# Tuning a helical minibinder against a Dyadobacter DUF4397 protein

The starting design is a 64-residue minibinder that lays two helices across strands and loops of a DUF4397 domain-containing protein from Dyadobacter.

Target: MKKLLLCMVAIMALLNFSCSRDKAMDSDVEAKNEVQIRIKNASLLPYQNIEVNTSGGVNNFGNLPDNQVSEYKTFNFAYPYSFVKLQINGEPYIIEPTDYAGLNRLENGKYTYEISLDPEGNQIFMSLLKDDVMN

Starting binder: SMSMEERQRIVRKLQNILLSLSRKKIYYKKLANKGDKEAKKILKITKKKLREYFDLYIKYAVRV

The predicted pose of the binder on its target:
């Protein structure tokens, strides 16, 4: 095992040391308050009954008026995109990822899932924004 | 140019453009519905720009 490598690269241990120890310890820490996500309604129509499932948790963000942001909600972990379903004028819209192959989980922090609507109203899209310090 | 911060800056700029075009579309749609022929032409141009900027926004906004 590469215990010497972990010690030898202490300053670069962000990845090597983090990889070995973080896999075990970060999983436990990530079960708490690791990733906070809010929703931005990036359209001119109200969104209703917003549900987000990151595989690291499920949260309901309720209704969100046009061009507004929600409060943050906590997930154990998340990805740059996610399952979401919502309604616009009573019609259902969904983003349903097949998997997250090739993606890393988000680092601990605060993020915004920005949800936009196609100009013809046919489908929604999700963009990840990493939030800086909020005051 | 490929940093997350630069990507986010581009996404924010494109979203502002899309918001402006979407409001413009709503305005000219109302005038076109009342029979304003010039508004009909402007609406057509606005819809085309909206589609083009939305496609560009998605290129930067959606990661797979």
């Amino acid at each position: 095992m590469k215990k010497l490598l972990l010690c030898m690269v202490a300053i670069m241990a962000l990845l090597n040391f983090s990889c070995s120890r973080d896999k075990a310890m970060d999983s436990d820490v990530e079960a708490k308050n690791e990733v906070q996500i809010r929703i931005k309604n990036a359209s001119l129509l109200p969104y209703q009954n917003i549900e987000v499932n990151t595989s690291g948790g499920v949260n309901n963000f309720g209704n969100l008026p046009d061009n507004q942001v929600s409060e943050y909600k906590t997930f154990n972990f998340a990805y740059p995109y996610s399952f979401v379903k919502l309604q616009i004028n009573g019609e259902p819209y969904i983003i349903e990822p097949t998997d997250y192959a090739g993606l890393n989980r988000l680092e601990n922090g605060k993020y915004t899932y920005e949800i936009s609507l196609d100009p013809e109203g046919n489908q929604i899209f999700m963009s990840l924004l990493k939030d800086d310090v909020m005051n | 140019s490929m940093s997350m911060e630069e990507r986010q800056r581009i996404v924010r700029k494109l979203q502002n453009i899309l918001l402006s075009l979407s409001r413009k579309k709503i305005y000219y749609k109302k005038l076109a519905n009342k029979g304003d022929k010039e508004a009909k032409k402007i609406l057509k141009i606005t819809k085309k720009k909206l589609r083009e900027y939305f496609d560009l926004y998605i290129k930067y906004a959606v990661r797979v």

On helix 1, Gln8 hydrogen-bonds to the backbone of target Lys130, while Gln15, Leu19 and Ser22 cover the target's Ala42 and Leu44. On helix 2, Leu50, Arg51 and Phe54 surround target Pro119, and Tyr57 reaches target Glu114.

All complexes here are computer models, so both structures and binding outcomes are predictions. Each variant is compared with the parent sequence, meaning the best design so far.

## Variant 1

Val62→Pro/Val64→Tyr gives a large predicted loss in binding. In the binder's tail, Val62 only grazes target Phe125 and Met126, and Val64 has no consistent partner. Such sparse contacts do not explain why the variant cannot be placed reliably.

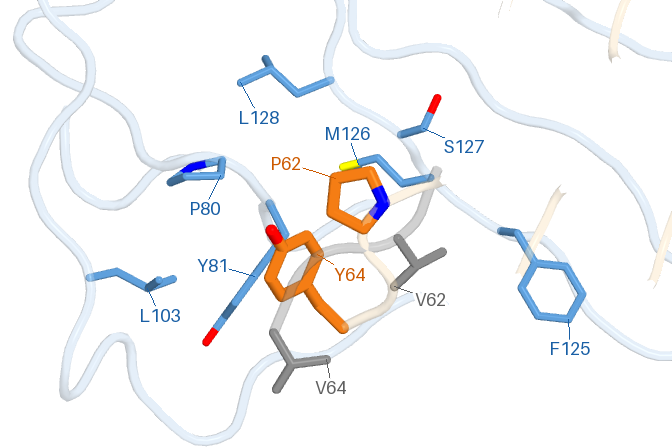
Val62→Pro/Val64→Tyr near target Leu103, Phe125 and Met126, with old side chains gray, new ones orange and target residues blue. The close-ups each come from a single predicted structure, whose polar contacts are dashed; the text counts only contacts that most of the models share.

## Variant 2

Gln15→Arg/Lys24→Leu is predicted to weaken binding sharply. Gln15 rests against target Ala42 and Glu114, whereas Lys24 makes no lasting contact. The variant has no dependable binding mode, and either substitution could be responsible.

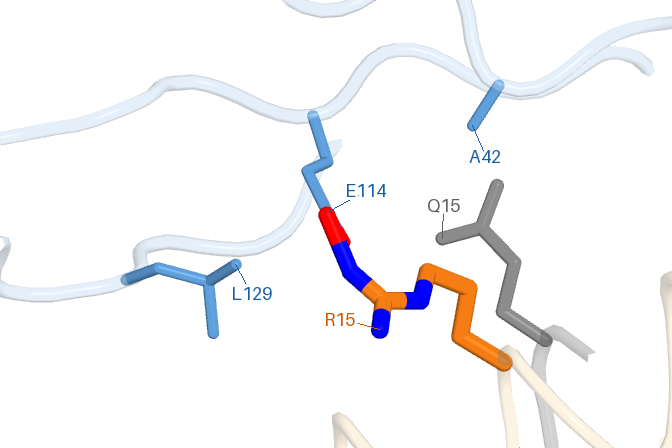
Gln15→Arg beside target Ala42, Glu114 and Leu129.

## Variant 3

Gln8→Trp/Arg51→Lys/Tyr57→Arg is predicted to be strongly deleterious, and no convincing complex emerges. Tryptophan may forfeit Gln8's hydrogen bond to the target backbone. Lysine keeps Arg51's charge but may not bridge both Asp118 and Glu120 on the target, and Tyr57's bond to target Glu114 is put at risk too.

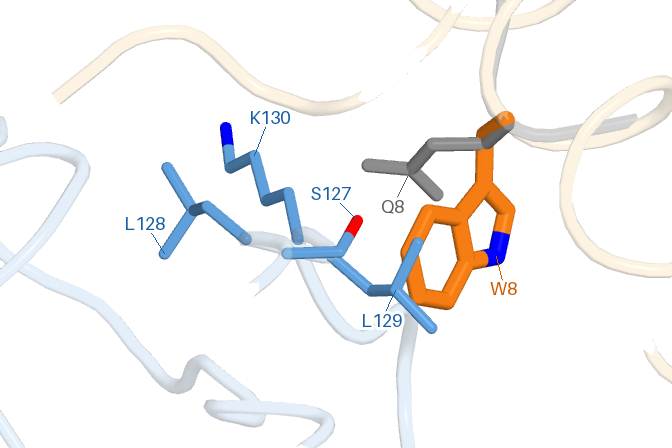
Gln8→Trp, overlaid on the parent pose, near target Leu129 and Lys130.

## Variant 4

Arg7→Leu/Leu50→Ala brings a large predicted loss, leaving the binder's placement uncertain. Arg7 only brushes target Ser127 and Leu128, while Leu50 leans on target Pro119. Alanine offers that ring less nonpolar surface, though this need not account for the whole loss.

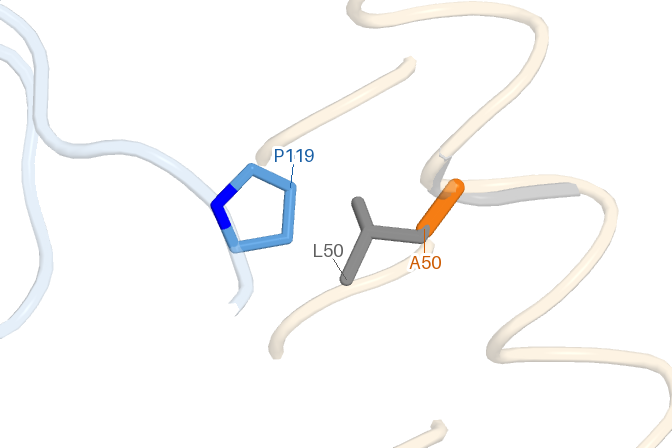
Leu50→Ala, overlaid on the parent pose, beside target Pro119.

## Variant 5

Arg7→Val/Phe54→His is predicted to diminish binding greatly, with no trustworthy pose. Phe54 nestles among target Leu117, Asp118, Pro119 and Phe125. A smaller, more polar histidine probably suits this largely nonpolar patch poorly, although losing Arg7 may also matter.

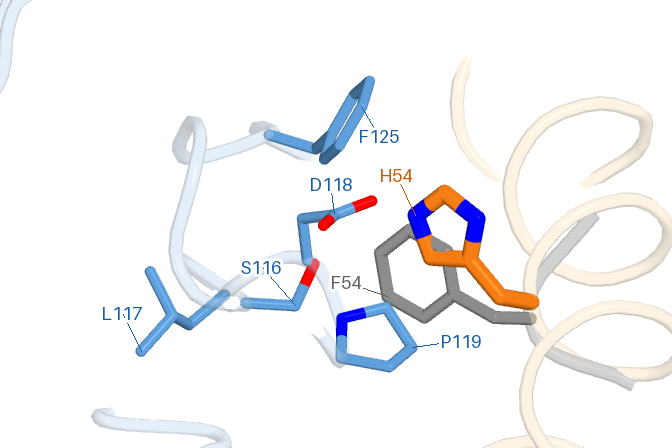
Phe54→His, overlaid on the parent pose, among target Leu117, Pro119 and Phe125.

## Variant 6

For Arg51→Val/Ala61→Leu, the predicted loss is large and the pose unresolved. Valine cannot form Arg51's salt bridges to target Asp118 and Glu120. Ala61 lies close enough for its backbone to hydrogen-bond to target Ser127, so leucine may crowd that strand.

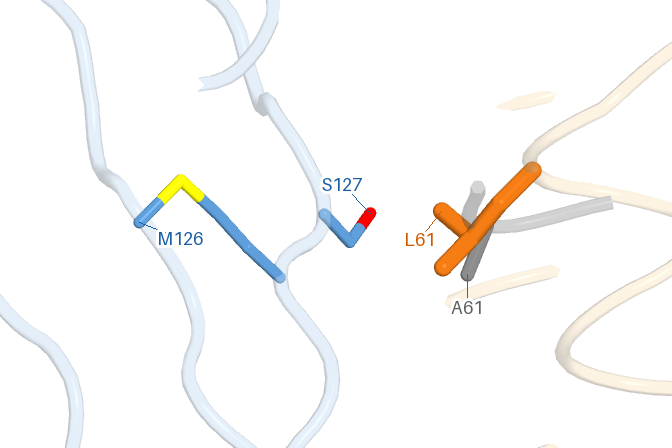
Ala61→Leu, overlaid on the parent pose, near target Met126 and Ser127.

## Variant 7

Gln8→Glu/Leu19→Phe is predicted to weaken binding severely. Glutamate lacks the amide donor that Gln8 may use on the backbone of target Lys130, and phenylalanine may be too bulky where Leu19 meets target Leu44. Without a reliable complex, both explanations remain tentative.

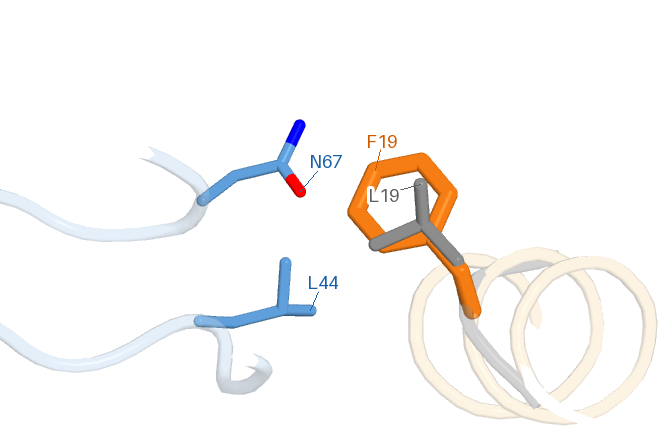
Leu19→Phe, overlaid on the parent pose, near target Leu44 and Asn67.

## Variant 8

Lys41→Glu/Tyr57→Lys is predicted to boost binding greatly. Tyr57 hydrogen-bonds to target Glu114 and rests on Ser116; Lys57 instead forms a salt bridge with the former and a hydrogen bond with the latter. Binder Phe54 also gains contact with target Ser116, while Ala61 loses its backbone bond to target Ser127.

A flexible, positively charged side chain suits an acid next to a hydroxyl. Since position 41 has no steady partner before or after, Lys57 is the likelier cause, though it is not tested alone. Both substitutions enter the parent sequence.

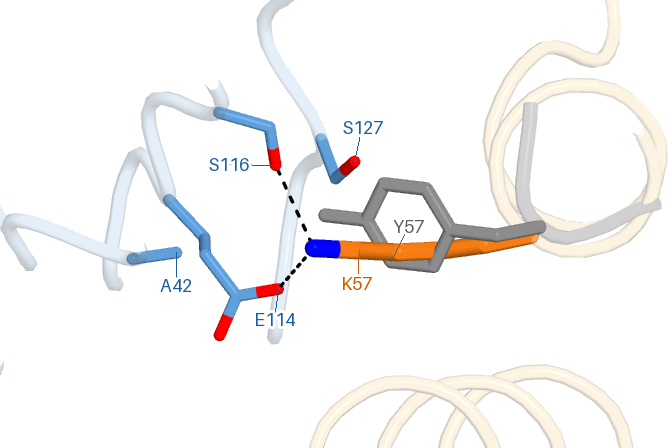
Tyr57→Lys beside target Glu114, Ser116 and Ser127.

## Variant 9

Leu50→Ala/Ile58→Val produces a predicted loss. The smaller residues still touch target Pro119 and Phe125, respectively, and binder Lys57 and Ala61 now reach Phe125 too. However, Phe54 loses contact with target Ser116 and Leu117, suggesting that its larger neighbors help seat it.

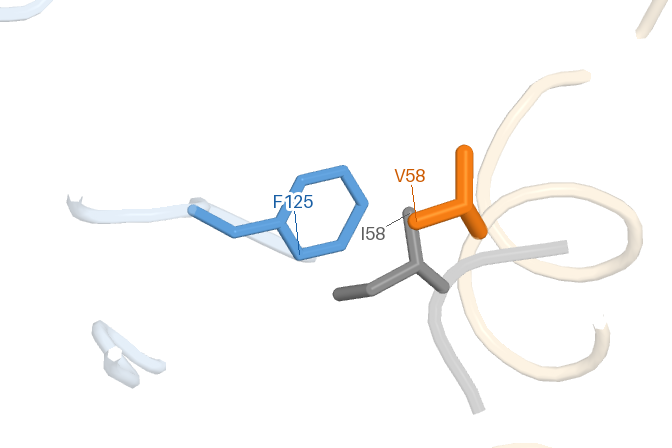
Ile58→Val beside target Phe125.

## Variant 10

Leu50→Lys/Arg51→Gly/Lys57→Arg is predicted to be highly deleterious, and the binder finds no clear position. Glycine removes the salt bridges to target Asp118 and Glu120 and may loosen the helix. Lysine brings charge beside target Pro119, while arginine may fit target Glu114 and Ser116 less neatly than Lys57.

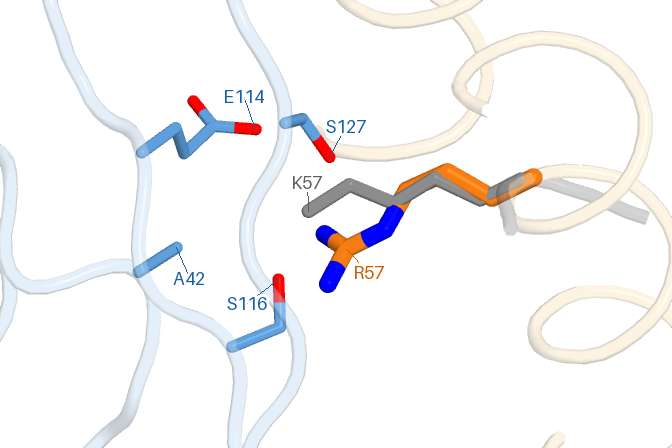
Lys57→Arg, overlaid on the parent pose, near target Glu114 and Ser116.

## Variant 11

Lys37→Glu/Ala61→Ser/Val64→Ile is predicted to strengthen binding. Ser61 keeps alanine's contact with target Ser127 and adds a hydrogen bond, plausibly because a small hydroxyl fits the narrow space. Ile64 touches target Leu103 more lightly than valine does, and position 37 stays off the interface. The new bond is an appealing but unproven explanation, and all three substitutions carry forward.

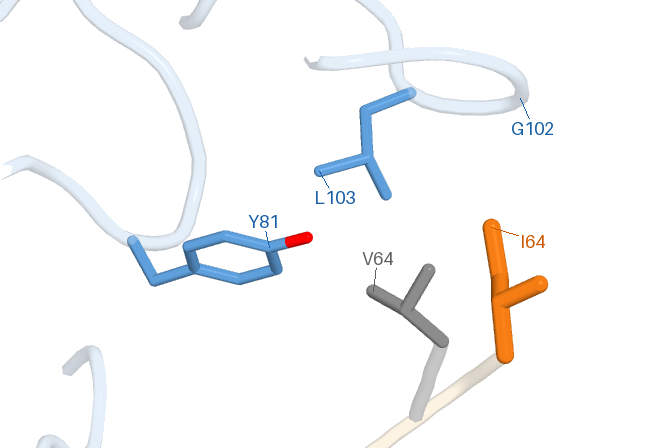
Val64→Ile near target Tyr81, Gly102 and Leu103.

## Variant 12

With Leu50→Trp/Arg51→Asn comes a large predicted loss and no credible pose. Asparagine is short and neutral, a poor stand-in for arginine between target Asp118 and Glu120. Tryptophan may also overfill Leu50's place against target Pro119.

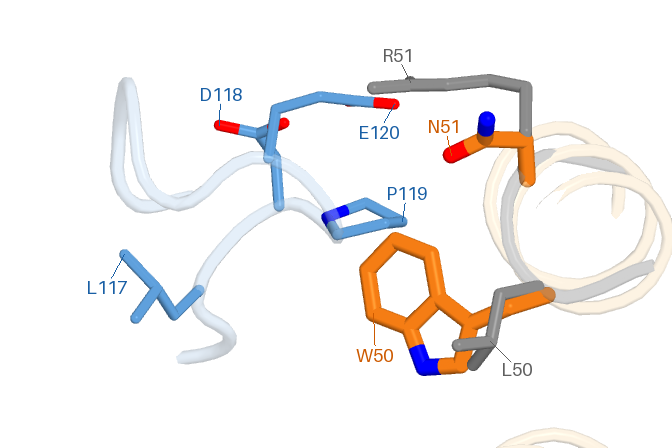
Leu50→Trp/Arg51→Asn, overlaid on the parent pose, near target Asp118, Pro119 and Glu120.

## Variant 13

Lys30→Ala/Leu50→Ala/Ile58→Val is predicted to diminish binding. Position 30 has no stable contact, and Ala50 and Val58 still meet target Pro119 and Phe125. Among other rearrangements, Phe54 loses target Ser116, Leu19 loses target Asn67, and Ser61 shifts its packing from target Ser127 to Phe125. As in variant 9, trimming this nonpolar pair seems to loosen the fit.

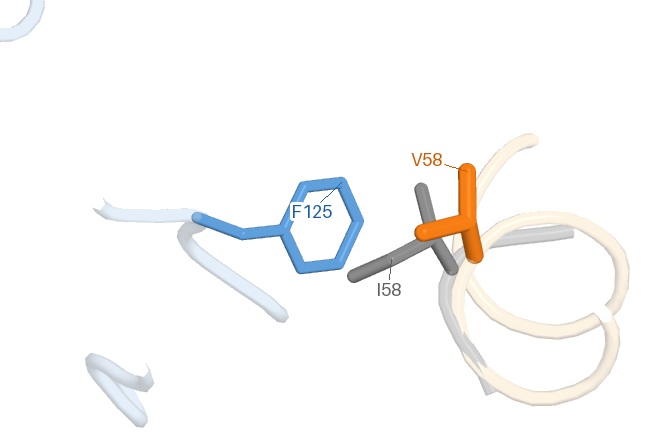
Ile58→Val next to target Phe125.

## Variant 14

Arg12→His/Leu19→Pro/Arg51→Met is predicted to weaken binding drastically, with no well-defined complex. Arg12 only skims the target, but Leu19 lies against target Leu44 and Asn67, and proline there probably distorts helix 1. Methionine retains much of Arg51's length without the charge for its salt bridges.

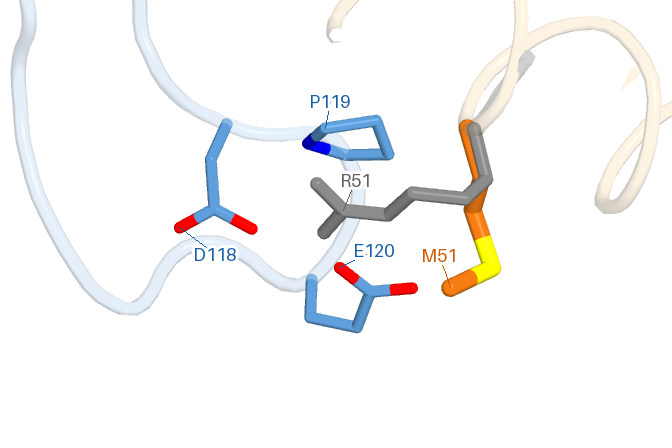
Arg51→Met, overlaid on the parent pose, near target Asp118, Pro119 and Glu120.

## Variant 15

Gln15→Arg/Asn16→Glu/Ile58→Val is predicted to be roughly neutral, so the parent sequence stays. Arg15 trades glutamine's hydrogen bond to the backbone of target Ala42 for a salt bridge with target Glu114, but approaches the target's positively charged Lys40. The binder shifts, and Lys57 loses its bond to target Ser116. Val58 still meets target Phe125, and position 16 remains unengaged. The gains and costs appear to cancel.

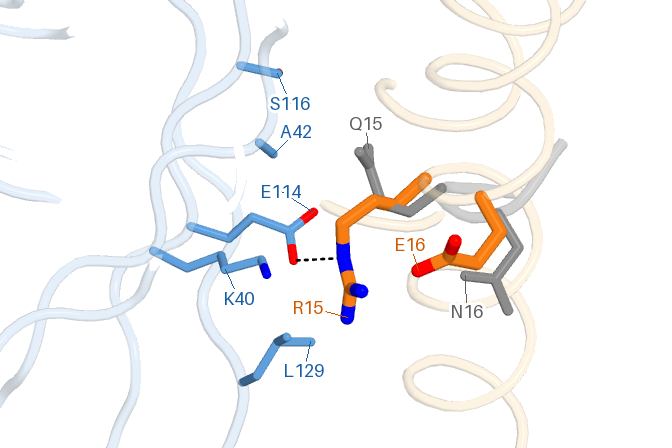
Gln15→Arg/Asn16→Glu near target Lys40, Ala42 and Glu114.

## Variant 16

Arg23→Gln/Arg51→Ile/Phe54→Ile leads to a large predicted loss and an uncertain pose. Arg23 is peripheral, whereas Arg51 and Phe54 both grip the target loop around Pro119. Isoleucine supplies neither the charge of one nor the broad, flat ring of the other, which probably undermines that grip.

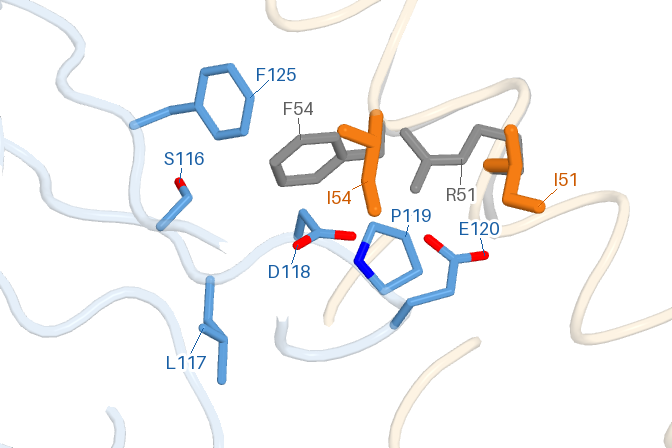
Arg51→Ile/Phe54→Ile, overlaid on the parent pose, near target Asp118, Pro119, Glu120 and Phe125.

## Variant 17

Gln8→Ile/Leu50→Phe/Ser61→Asn is predicted to be strongly deleterious. Isoleucine's side chain cannot hydrogen-bond to target Lys130, and the larger residues at 50 and 61 may crowd target Pro119 and Ser127. No reliable pose is available to distinguish these possibilities.

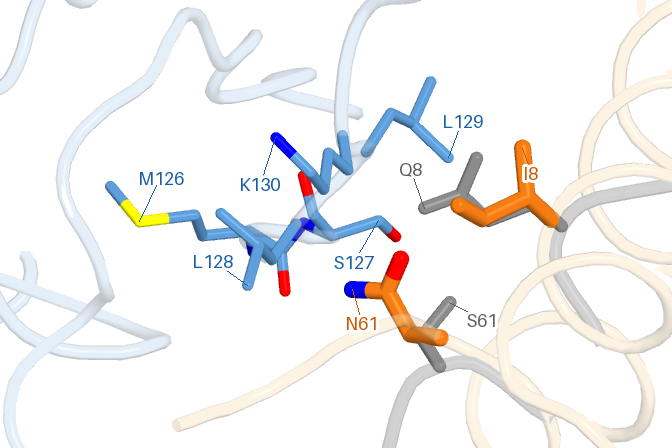
Gln8→Ile/Ser61→Asn, overlaid on the parent pose, near target Ser127, Leu129 and Lys130.

## Variant 18

Lys57→Tyr/Ser61→Ala/Ile64→Val results in a large predicted loss. Position 57 falls back from a salt bridge to a hydrogen bond with target Glu114 and merely rests on target Ser116. Ala61 bonds to target Ser127 through its backbone. Only Glu37 and Glu41 now differ from the start, so those two alone appear unable to sustain the predicted gains.

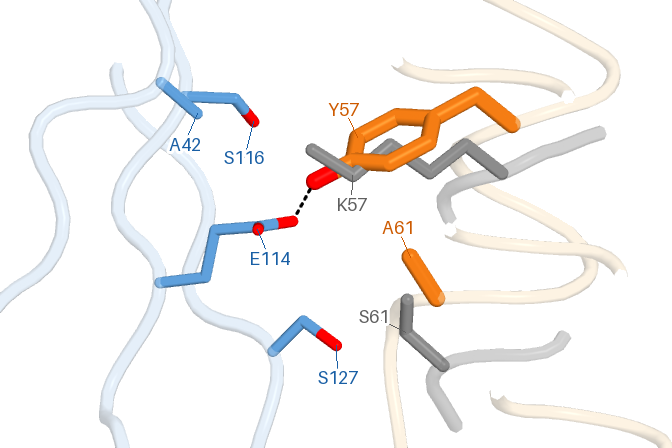
Lys57→Tyr/Ser61→Ala near target Glu114, Ser116 and Ser127.

## What this target wants from a binder

The best design is variant 11, carrying Lys37→Glu/Lys41→Glu/Tyr57→Lys/Ala61→Ser/Val64→Ile. It shows a large predicted gain over the start, and its interface is modeled with confidence.

Final binder: SMSMEERQRIVRKLQNILLSLSRKKIYYKKLANKGDEEAKEILKITKKKLREYFDLKIKYSVRI

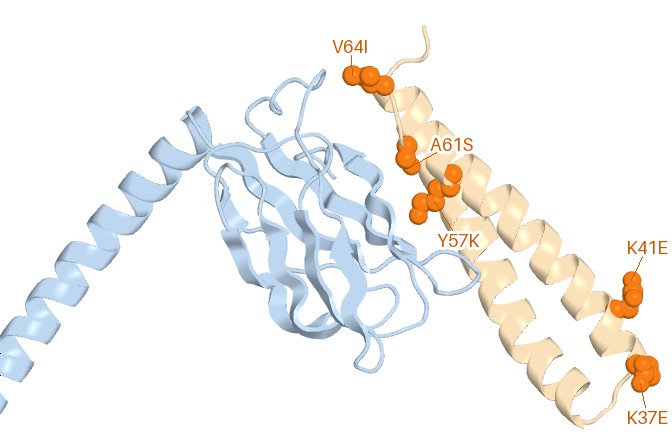
The final complex, with the target pale blue, the binder pale orange and side chains that differ from the start as orange spheres.

The predictions favor a nonpolar center on helix 2 flanked by positive charges. Aromatic Phe54 and full-sized aliphatic Leu50 and Ile58 cover target Pro119 and Phe125. On one side, Arg51 pairs with target Asp118 and Glu120. On the other, Lys57 engages target Glu114 and Ser116, and small, polar Ser61 bonds to target Ser127. On helix 1, the favored design keeps Gln8, Gln15 and Lys25 for hydrogen bonds to the target backbone, with Leu19 and Ser22 against target Leu44.

The predictions disfavor replacing Gln8, Arg51 or Phe54, shrinking positions 50 and 58 together, adding bulk at 19, 50 or 61, and putting proline in helix 1. Every variant combines substitutions, so these preferences for individual positions remain inferences.